The target is a lipocalin-like domain-containing protein from Flavobacteriaceae. Its site combines a hydrophobic patch with a helical stretch rich in charged side chains.

Target sequence: MKNNYYLSAIIALFISLTSCSSSDSNDANTPSDMVSSKTWKIESKMLSPTINYGGVEIDDIMILESEETRNYSFKFNADGTFEQYDATGEVLFESTWSLNSDNTILSFGEPIVYVYPVVGEMGGFSSIDIVSISSSKIVGTIESTFGEDDYELTITFI

The starting design is a helical minibinder of 91 residues: MDENVKLTKEEIDDFISFLFDLIDLVEKGKDVESRIKKFKEKIKKKFKNPEVRELIKSQLDELEKEGADEKETILKALEDFLKYASKNRAK

Computed backbone of the complex, before any changes:
């Protein structure tokens, strides 16, 4: 009895969705298409407010990351999968991603956690509030807390 | 460290970032000496002021001599550098 119609229809639906009306009018890139269009690196992680560390003011917390971590890259595949790569192109972490309907929240299926050895642990984040998306740049914010202070982290992907 | 060598924000950030990279390597049990050698090769490009170059080079030499494979050695170097940098910021 196996429903070949279901299997064919499911496959055709997936293919039709990607090539149907969206493909027919996809001369205009959607934000989701832009996010999935390339492999991204993080250009900056700007803190607000800045921190004073040993008398030195730090605004971009990426200076507290290792060179290896600063060279990670990120791919948001059109099928909804998310991959994080090390500097050599090896996959370090896999998850899922999605944008909400008005493209204001980028969500991850598994939270992304960063540990900063000297500044302390910043907890995992499972979503980014989108400021802007283009084919060359994504800017978003994450609200974070460590110690007794609240921070806004502005992440720029390039 | 040499007294009164002024450091720009970029120079300060670059060296702090490097020291954090070393801390990460030590915590993971990875090769620190190769990374220090690699950083030394970039000194002329990263630091245009000759006095800063000599300061940074002397700090790296001291790290290698004191045992850069020890986290506490790197943390002490970081603390000392932060104190120096806070008093010697170029405008």
């Amino acid at each position: 009895m196996k429903n070949n119609y279901y299997l064919s229809a499911i496959i055709a639906l997936f293919i039709s969705l990607t090539s149907c009306s969206s493909s027919d009018s996809n001369d205009a890139n959607t934000p989701s298409d832009m996010v999935s269009s390339k492999t991204w690196k993080i250009e900056s992680k700007m803190l607000s407010p800045t921190i004073n560390y040993g008398g030195v003011e730090i605004d971009d917390i990426m200076i507290l990351e290792s060179e290896e971590t600063r060279n990670y890259s990120f791919k948001f595949n059109a099928d909804g999968t998310f991959e994080q790569y090390d500097a050599t192109g090896e996959v370090l972490f896999e998850s899922t991603w999605s944008l909400n309907s008005d493209n204001t929240i980028l969500s991850f299926g598994e939270p992304i956690v960063y540990v900063y050895p000297v500044v302390g642990e910043m907890g995992g984040f499972s979503s980014i509030d989108i400021v802007s998306i283009s084919s060359s740049k994504i800017v978003g914010t994450i609200e974070s807390t460590f110690g007794e202070d609240d921070y806004e982290l502005t992440i720029t992907f390039i | 460290m040499d007294e009164n060598v002024k450091l720009t924000k970029e120079e300060i950030d670059d060296f702090i970032s490097f020291l954090f990279d070393l801390i990460d390597l030590v915590e993971k049990g990875k090769d620190v000496e190769s990374r220090i050698k690699k950083f030394k090769e970039k000194i002329k490009k990263k630091f245009k002021n000759p006095e800063v170059r000599e300061l940074i080079k002397s700090q790296l030499d001291e790290l290698e001599k004191e045992g850069a494979d020890e986290k506490e050695t790197i943390l002490k170097a970081l603390e000392d550098f932060l104190k120096y940098a806070s008093k010697n910021r170029a405008k």

Binder helix 1 runs along target V56, I63, L64 and V118 and reaches the charged E67, E68 and R70. Helix 2 also meets target E67, while helix 4 lies against target Y53 through V56 and V118.

Every structure described here, like every gain, loss or tie, is a computational estimate rather than a measurement. Each variant is built on and compared with the reference, meaning the best design up to that point.

## Variant 1: position 85

Q: What does A85->I, in binder helix 4, do to the design?

A: It ranks far lower. The alanine only grazes target V56, and with isoleucine the binder cannot be placed reliably. A bulkier, beta-branched residue may not fit here, though there are no new contacts to confirm this.

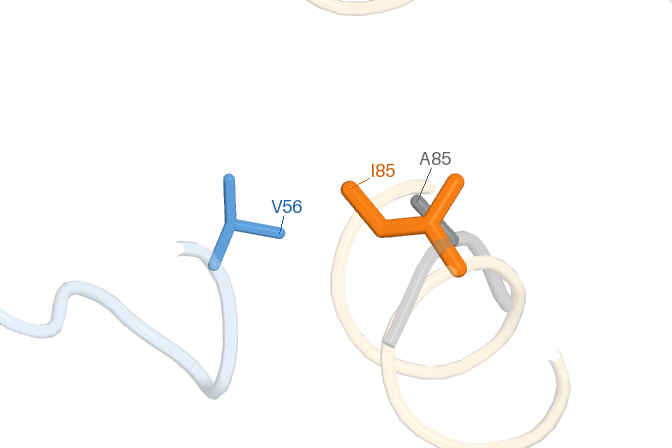
A85->I near target V56, overlaid on the reference pose, with the old side chain gray, the new one orange and target residues blue. Dashes in these pictures mark polar contacts in a single prediction; the text follows the consensus of the predictions, so the two can differ.

## Variant 2: position 35

Q: How does R35->Y, in helix 2, fare?

A: The modelled interface deteriorates. Arginine forms a salt bridge with target E67, whereas tyrosine rests against that glutamate and hydrogen-bonds to it. Although binder D21 gains a salt bridge to target R70, a positive charge seems the better partner for E67.

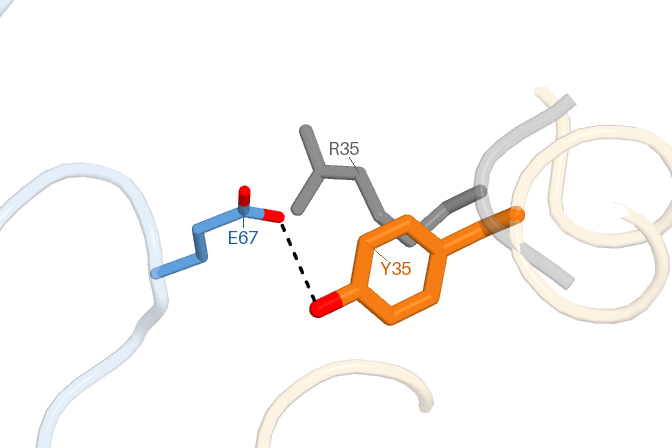
R35->Y beside target E67.

## Variant 3: position 17

Q: What follows from S17->E in helix 1?

A: The predicted effect is strongly negative. Serine sits against target I63 and hydrogen-bonds to target R70, but the glutamate variant has no dependable binding mode. The spot may suit a short polar side chain better than a long charged one.

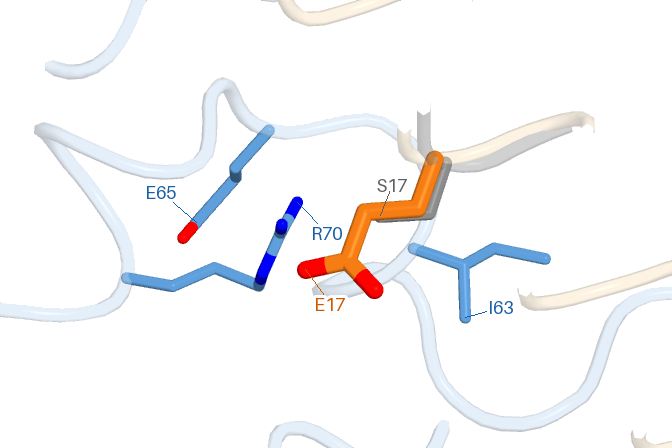
S17->E overlaid on the reference pose, with target I63, E65 and R70.

## Variant 4: positions 13, 78 and 82

Q: Where does D13->E + L78->F + L82->P, spanning helices 1 and 4, rank?

A: Far lower. In the reference, binder D13 touches target I63, L78 brushes target Y53, and L82 covers target Y53, G54 and V56. The variant's placement is uncertain. Proline lacks the backbone hydrogen that a helix relies on and may distort helix 4, but the three effects cannot be separated.

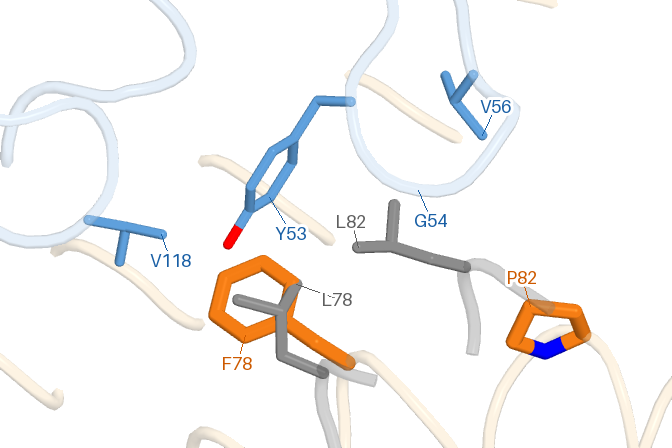
L78->F + L82->P overlaid on the reference pose, with target Y53, G54, V56 and V118.

## Variant 5: positions 20, 30 and 82

Q: What happens with F20->R + K30->G + L82->P, in helix 1, a loop and helix 4?

A: The combination is expected to reduce affinity greatly, and no trustworthy arrangement emerges. Binder F20 normally nestles among target Y53, L64 and V118, while K30 only skims target E68. A charge in that hydrophobic patch and a proline in helix 4 are both plausible causes, with neither tested alone.

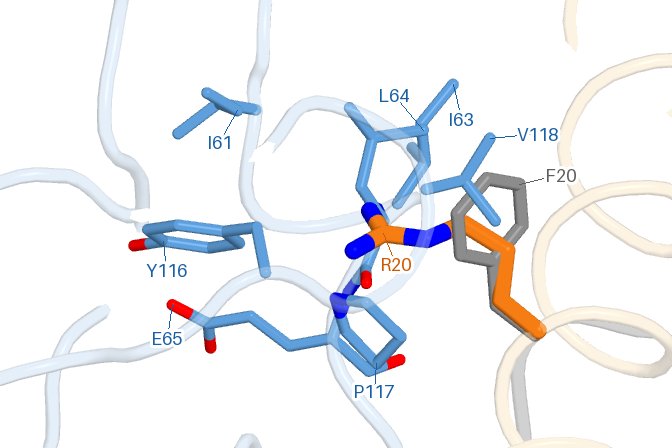
F20->R overlaid on the reference pose, among target residues including I63, L64, P117 and V118.

## Variant 6: position 82

Q: How does the design respond to L82->A in helix 4?

A: It ranks higher and becomes the reference. Leucine spans target Y53, G54 and V56, whereas alanine keeps only Y53. Binder I16 now reaches target V56, and binder F20 loses touch with Y53. The small, helix-friendly residue may let the helices settle differently against the target.

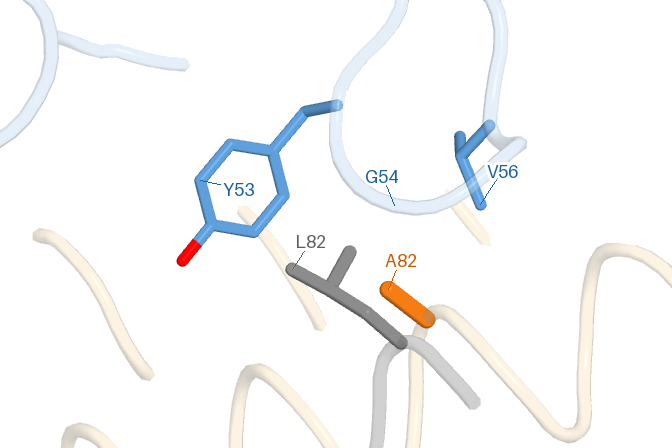
L82->A with target Y53, G54 and V56.

## Variant 7: position 38

Q: What is the effect of K38->R in helix 2?

A: The modelled interface improves, and the change is carried forward. Lysine has no consistent partner on the target, but arginine forms a salt bridge with target E67, joining binder R35. Since the charge is unchanged, the gain probably reflects the reach and multiple hydrogen-bond donors of the guanidinium group.

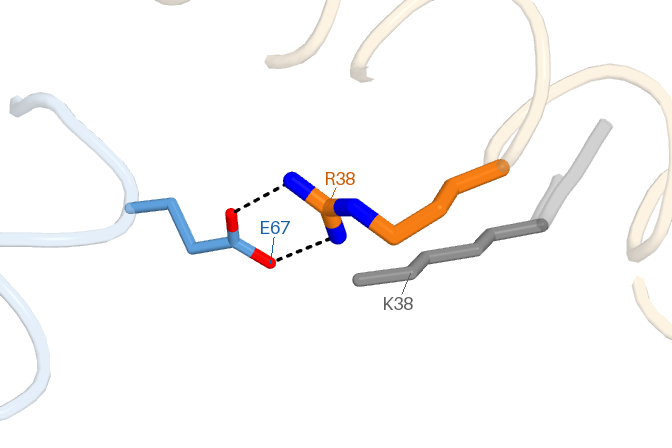
K38->R beside target E67.

## Variant 8: position 13

Q: How does D13->N, in helix 1, compare with the reference?

A: It ranks lower. Both residues lean on target I63, and asparagine removes a negative charge from beside target D59. Binder D24 also gains a hydrogen bond to target S66. These shifts look favorable, so the contacts do not explain the loss.

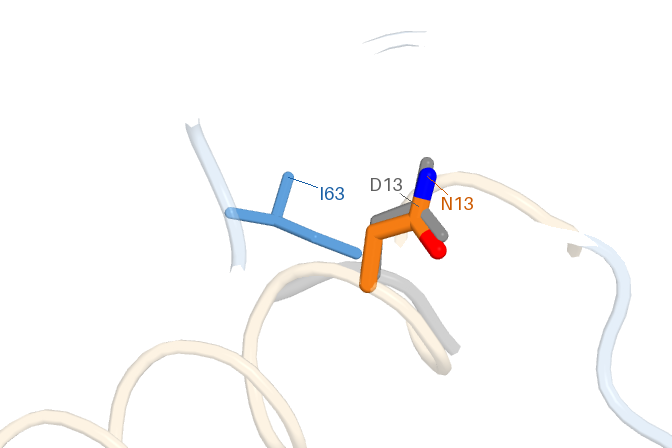
D13->N next to target I63.

## Variant 9: position 17

Q: What does S17->E do now that the reference carries L82->A + K38->R?

A: It is expected to reduce affinity. This time the binder can be placed: glutamate keeps the contact with target I63, lies along target R70 and replaces serine's hydrogen bond to it with a salt bridge. The cost of accommodating a larger, charged group may outweigh that pairing.

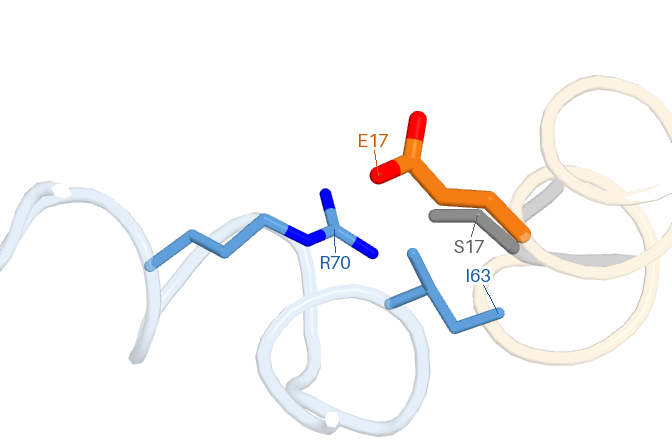
S17->E with target I63 and R70.

## Variant 10: position 39

Q: What comes of F39->Y in helix 2?

A: The ranking is essentially unchanged, and the reference stays. Neither ring engages the target consistently, so the added hydroxyl presumably has little to offer the interface.

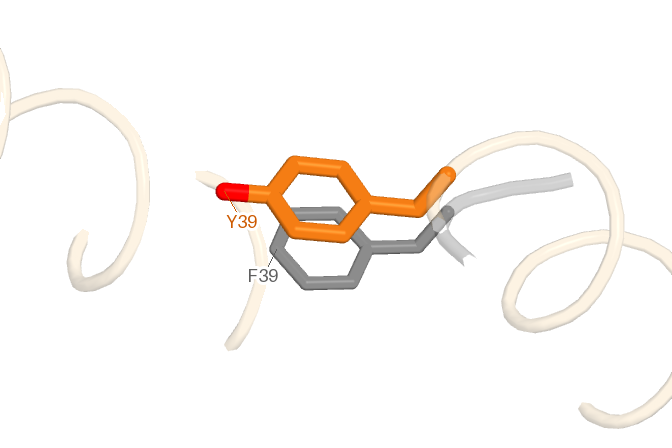
F39->Y, with no target residue close enough to draw.

## Variant 11: position 79

Q: Where does E79->D, in helix 4, rank?

A: About level with the reference, so this variant is not kept. Glutamate makes only glancing contact with target Y53, while the shorter aspartate hydrogen-bonds to it. That bond brings no clear predicted benefit here.

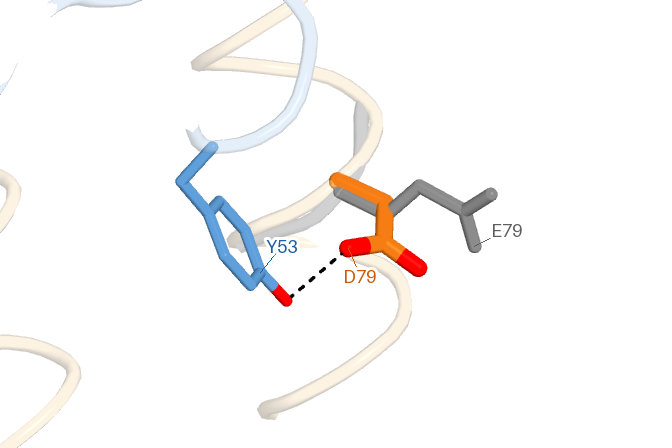
E79->D beside target Y53.

## Variant 12: position 78

Q: How does L78->I, in helix 4, turn out?

A: The modelled interface deteriorates sharply. Leucine rests on target Y53 in the current reference, and its isomer leaves the binder without a convincing placement. Isoleucine is similarly hydrophobic but branches nearer the backbone, which suggests that shape matters here, for either the interface or the binder's own fold.

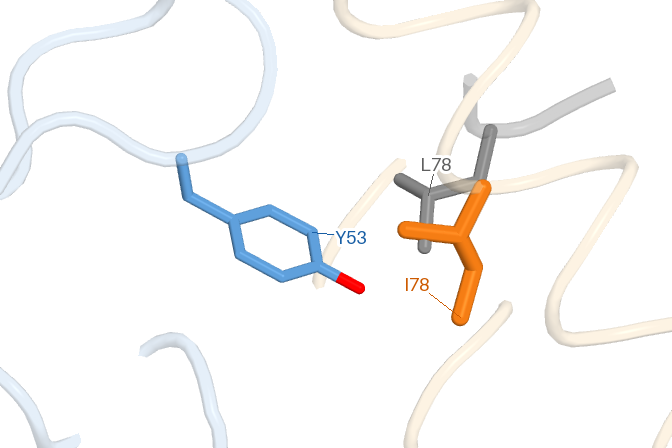
L78->I overlaid on the reference pose, near target Y53.

## Variant 13: position 28

Q: What results from K28->N in helix 1?

A: The predicted effect is neutral, and lysine stays. Its salt bridge with target E68 disappears, and asparagine finds no lasting replacement. This charge pair appears to contribute little.

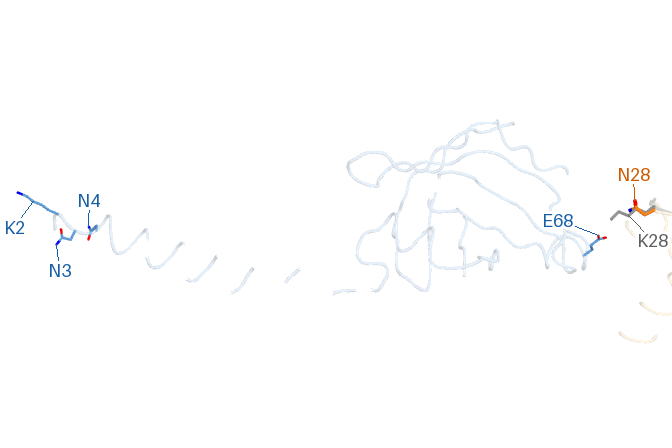
K28->N with target K2, N3, N4 and E68.

## Variant 14: position 21

Q: How does D21->M, in helix 1, affect the design?

A: A large reduction in affinity is expected. Aspartate touches target S66 and E67, hydrogen-bonds to the E67 backbone and forms a salt bridge with target R70. Methionine merely lies against E67. Losing the polar links probably costs more than is recovered by removing a negative charge near E67, or by binder S17's new hydrogen bond to the target I63 backbone.

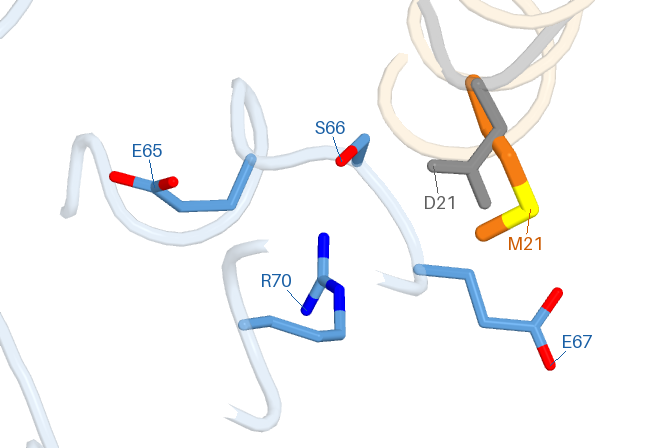
D21->M with target E65, S66, E67 and R70.

## Variant 15: position 28

Q: What does K28->Y, in helix 1, bring?

A: The variant ranks lower. Tyrosine gives up the salt bridge to target E68 and leans against target K2. Asparagine loses the same bridge without penalty, so the bulky ring or its new contact is the likelier cause.

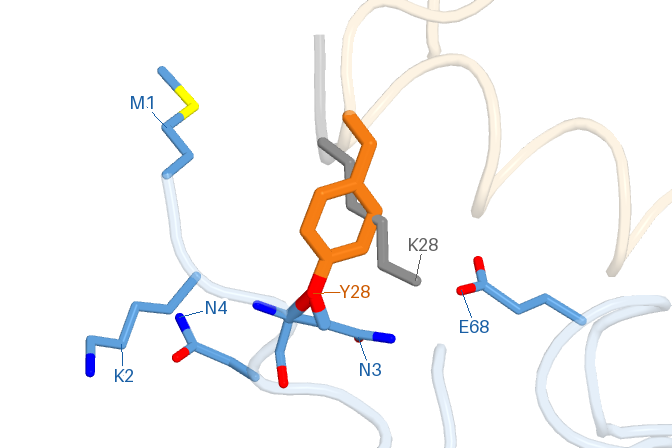
K28->Y with target M1, K2, N3, N4 and E68.

## Variant 16: positions 16, 33 and 79

Q: How does I16->M + E33->K + E79->D, across helices 1, 2 and 4, fare?

A: The predicted effect is positive, and all three changes enter the reference. Isoleucine contacts target V56, while the longer, flexible methionine reaches both V56 and Y53. Binder D79 again hydrogen-bonds to target Y53, and position 33 has no regular target partner before or after. E79->D alone is neutral, making methionine a plausible contributor, but an effect of K33 or of the combination cannot be excluded.

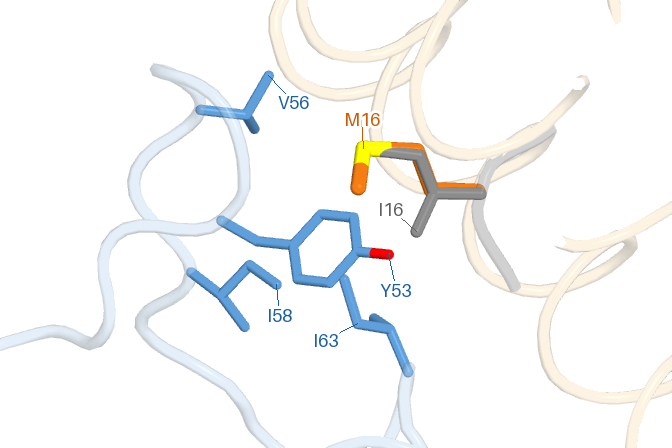
I16->M with target Y53, V56, I58 and I63.

## Variant 17: positions 68, 89 and 91

Q: What happens with A68->P + R89->Q + K91->Q, all in binder loops?

A: The modelled interface holds steady, and the changes are not kept. None of these positions makes persistent contact with the target in either form, which probably explains their tolerance.

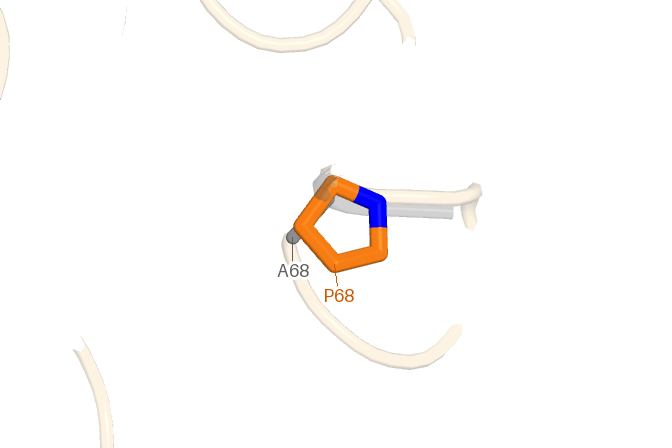
A68->P, with no target residue near enough to show.

## What the target wants

The best design is variant 16, which carries I16->M + E33->K + K38->R + E79->D + L82->A. It ranks far higher than the start, and its interface is predicted with confidence.

Final sequence: MDENVKLTKEEIDDFMSFLFDLIDLVEKGKDVKSRIKRFKEKIKKKFKNPEVRELIKSQLDELEKEGADEKETILKALDDFAKYASKNRAK

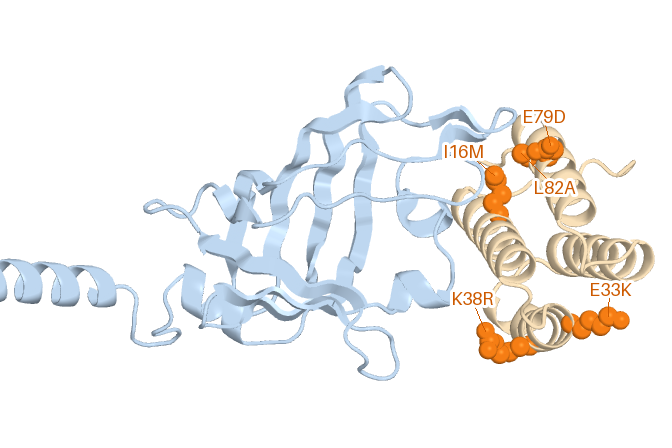
The final complex, with the target pale blue, the binder pale orange and side chains that differ from the start as orange spheres.

Over the hydrophobic patch, the predictions favor well-fitted nonpolar side chains. Binder I12 and M16 cover target V56, F20 meets target I63, L64 and V118, and I23 and L75 add to the contact with V118. Target Y53 is surrounded by binder M16, L78 and A82, with a hydrogen bond from D79. Helix 4 does best with leucine at 78 and small residues at 82 and 85.

Along the charged stretch, they favor arginines at binder 35 and 38, both paired with target E67, and short polar residues in helix 1. Binder S17 hydrogen-bonds to target R70 and D21 to the backbone of target E67, although D21's salt bridge with R70 is absent from the final model. Binder K9 pairs with target D59, and aspartate is preferred over asparagine at 13 despite that nearby acid.

The predictions argue against isoleucine at binder 78 or 85, glutamate at 17, methionine at 21 and tyrosine at 28 or 35. Proline at 82 and arginine at 20 are also suspect, though seen only alongside other changes. Across this site, an extra salt bridge or hydrogen bond seems to help the modelled interface only when the side chain also suits its position.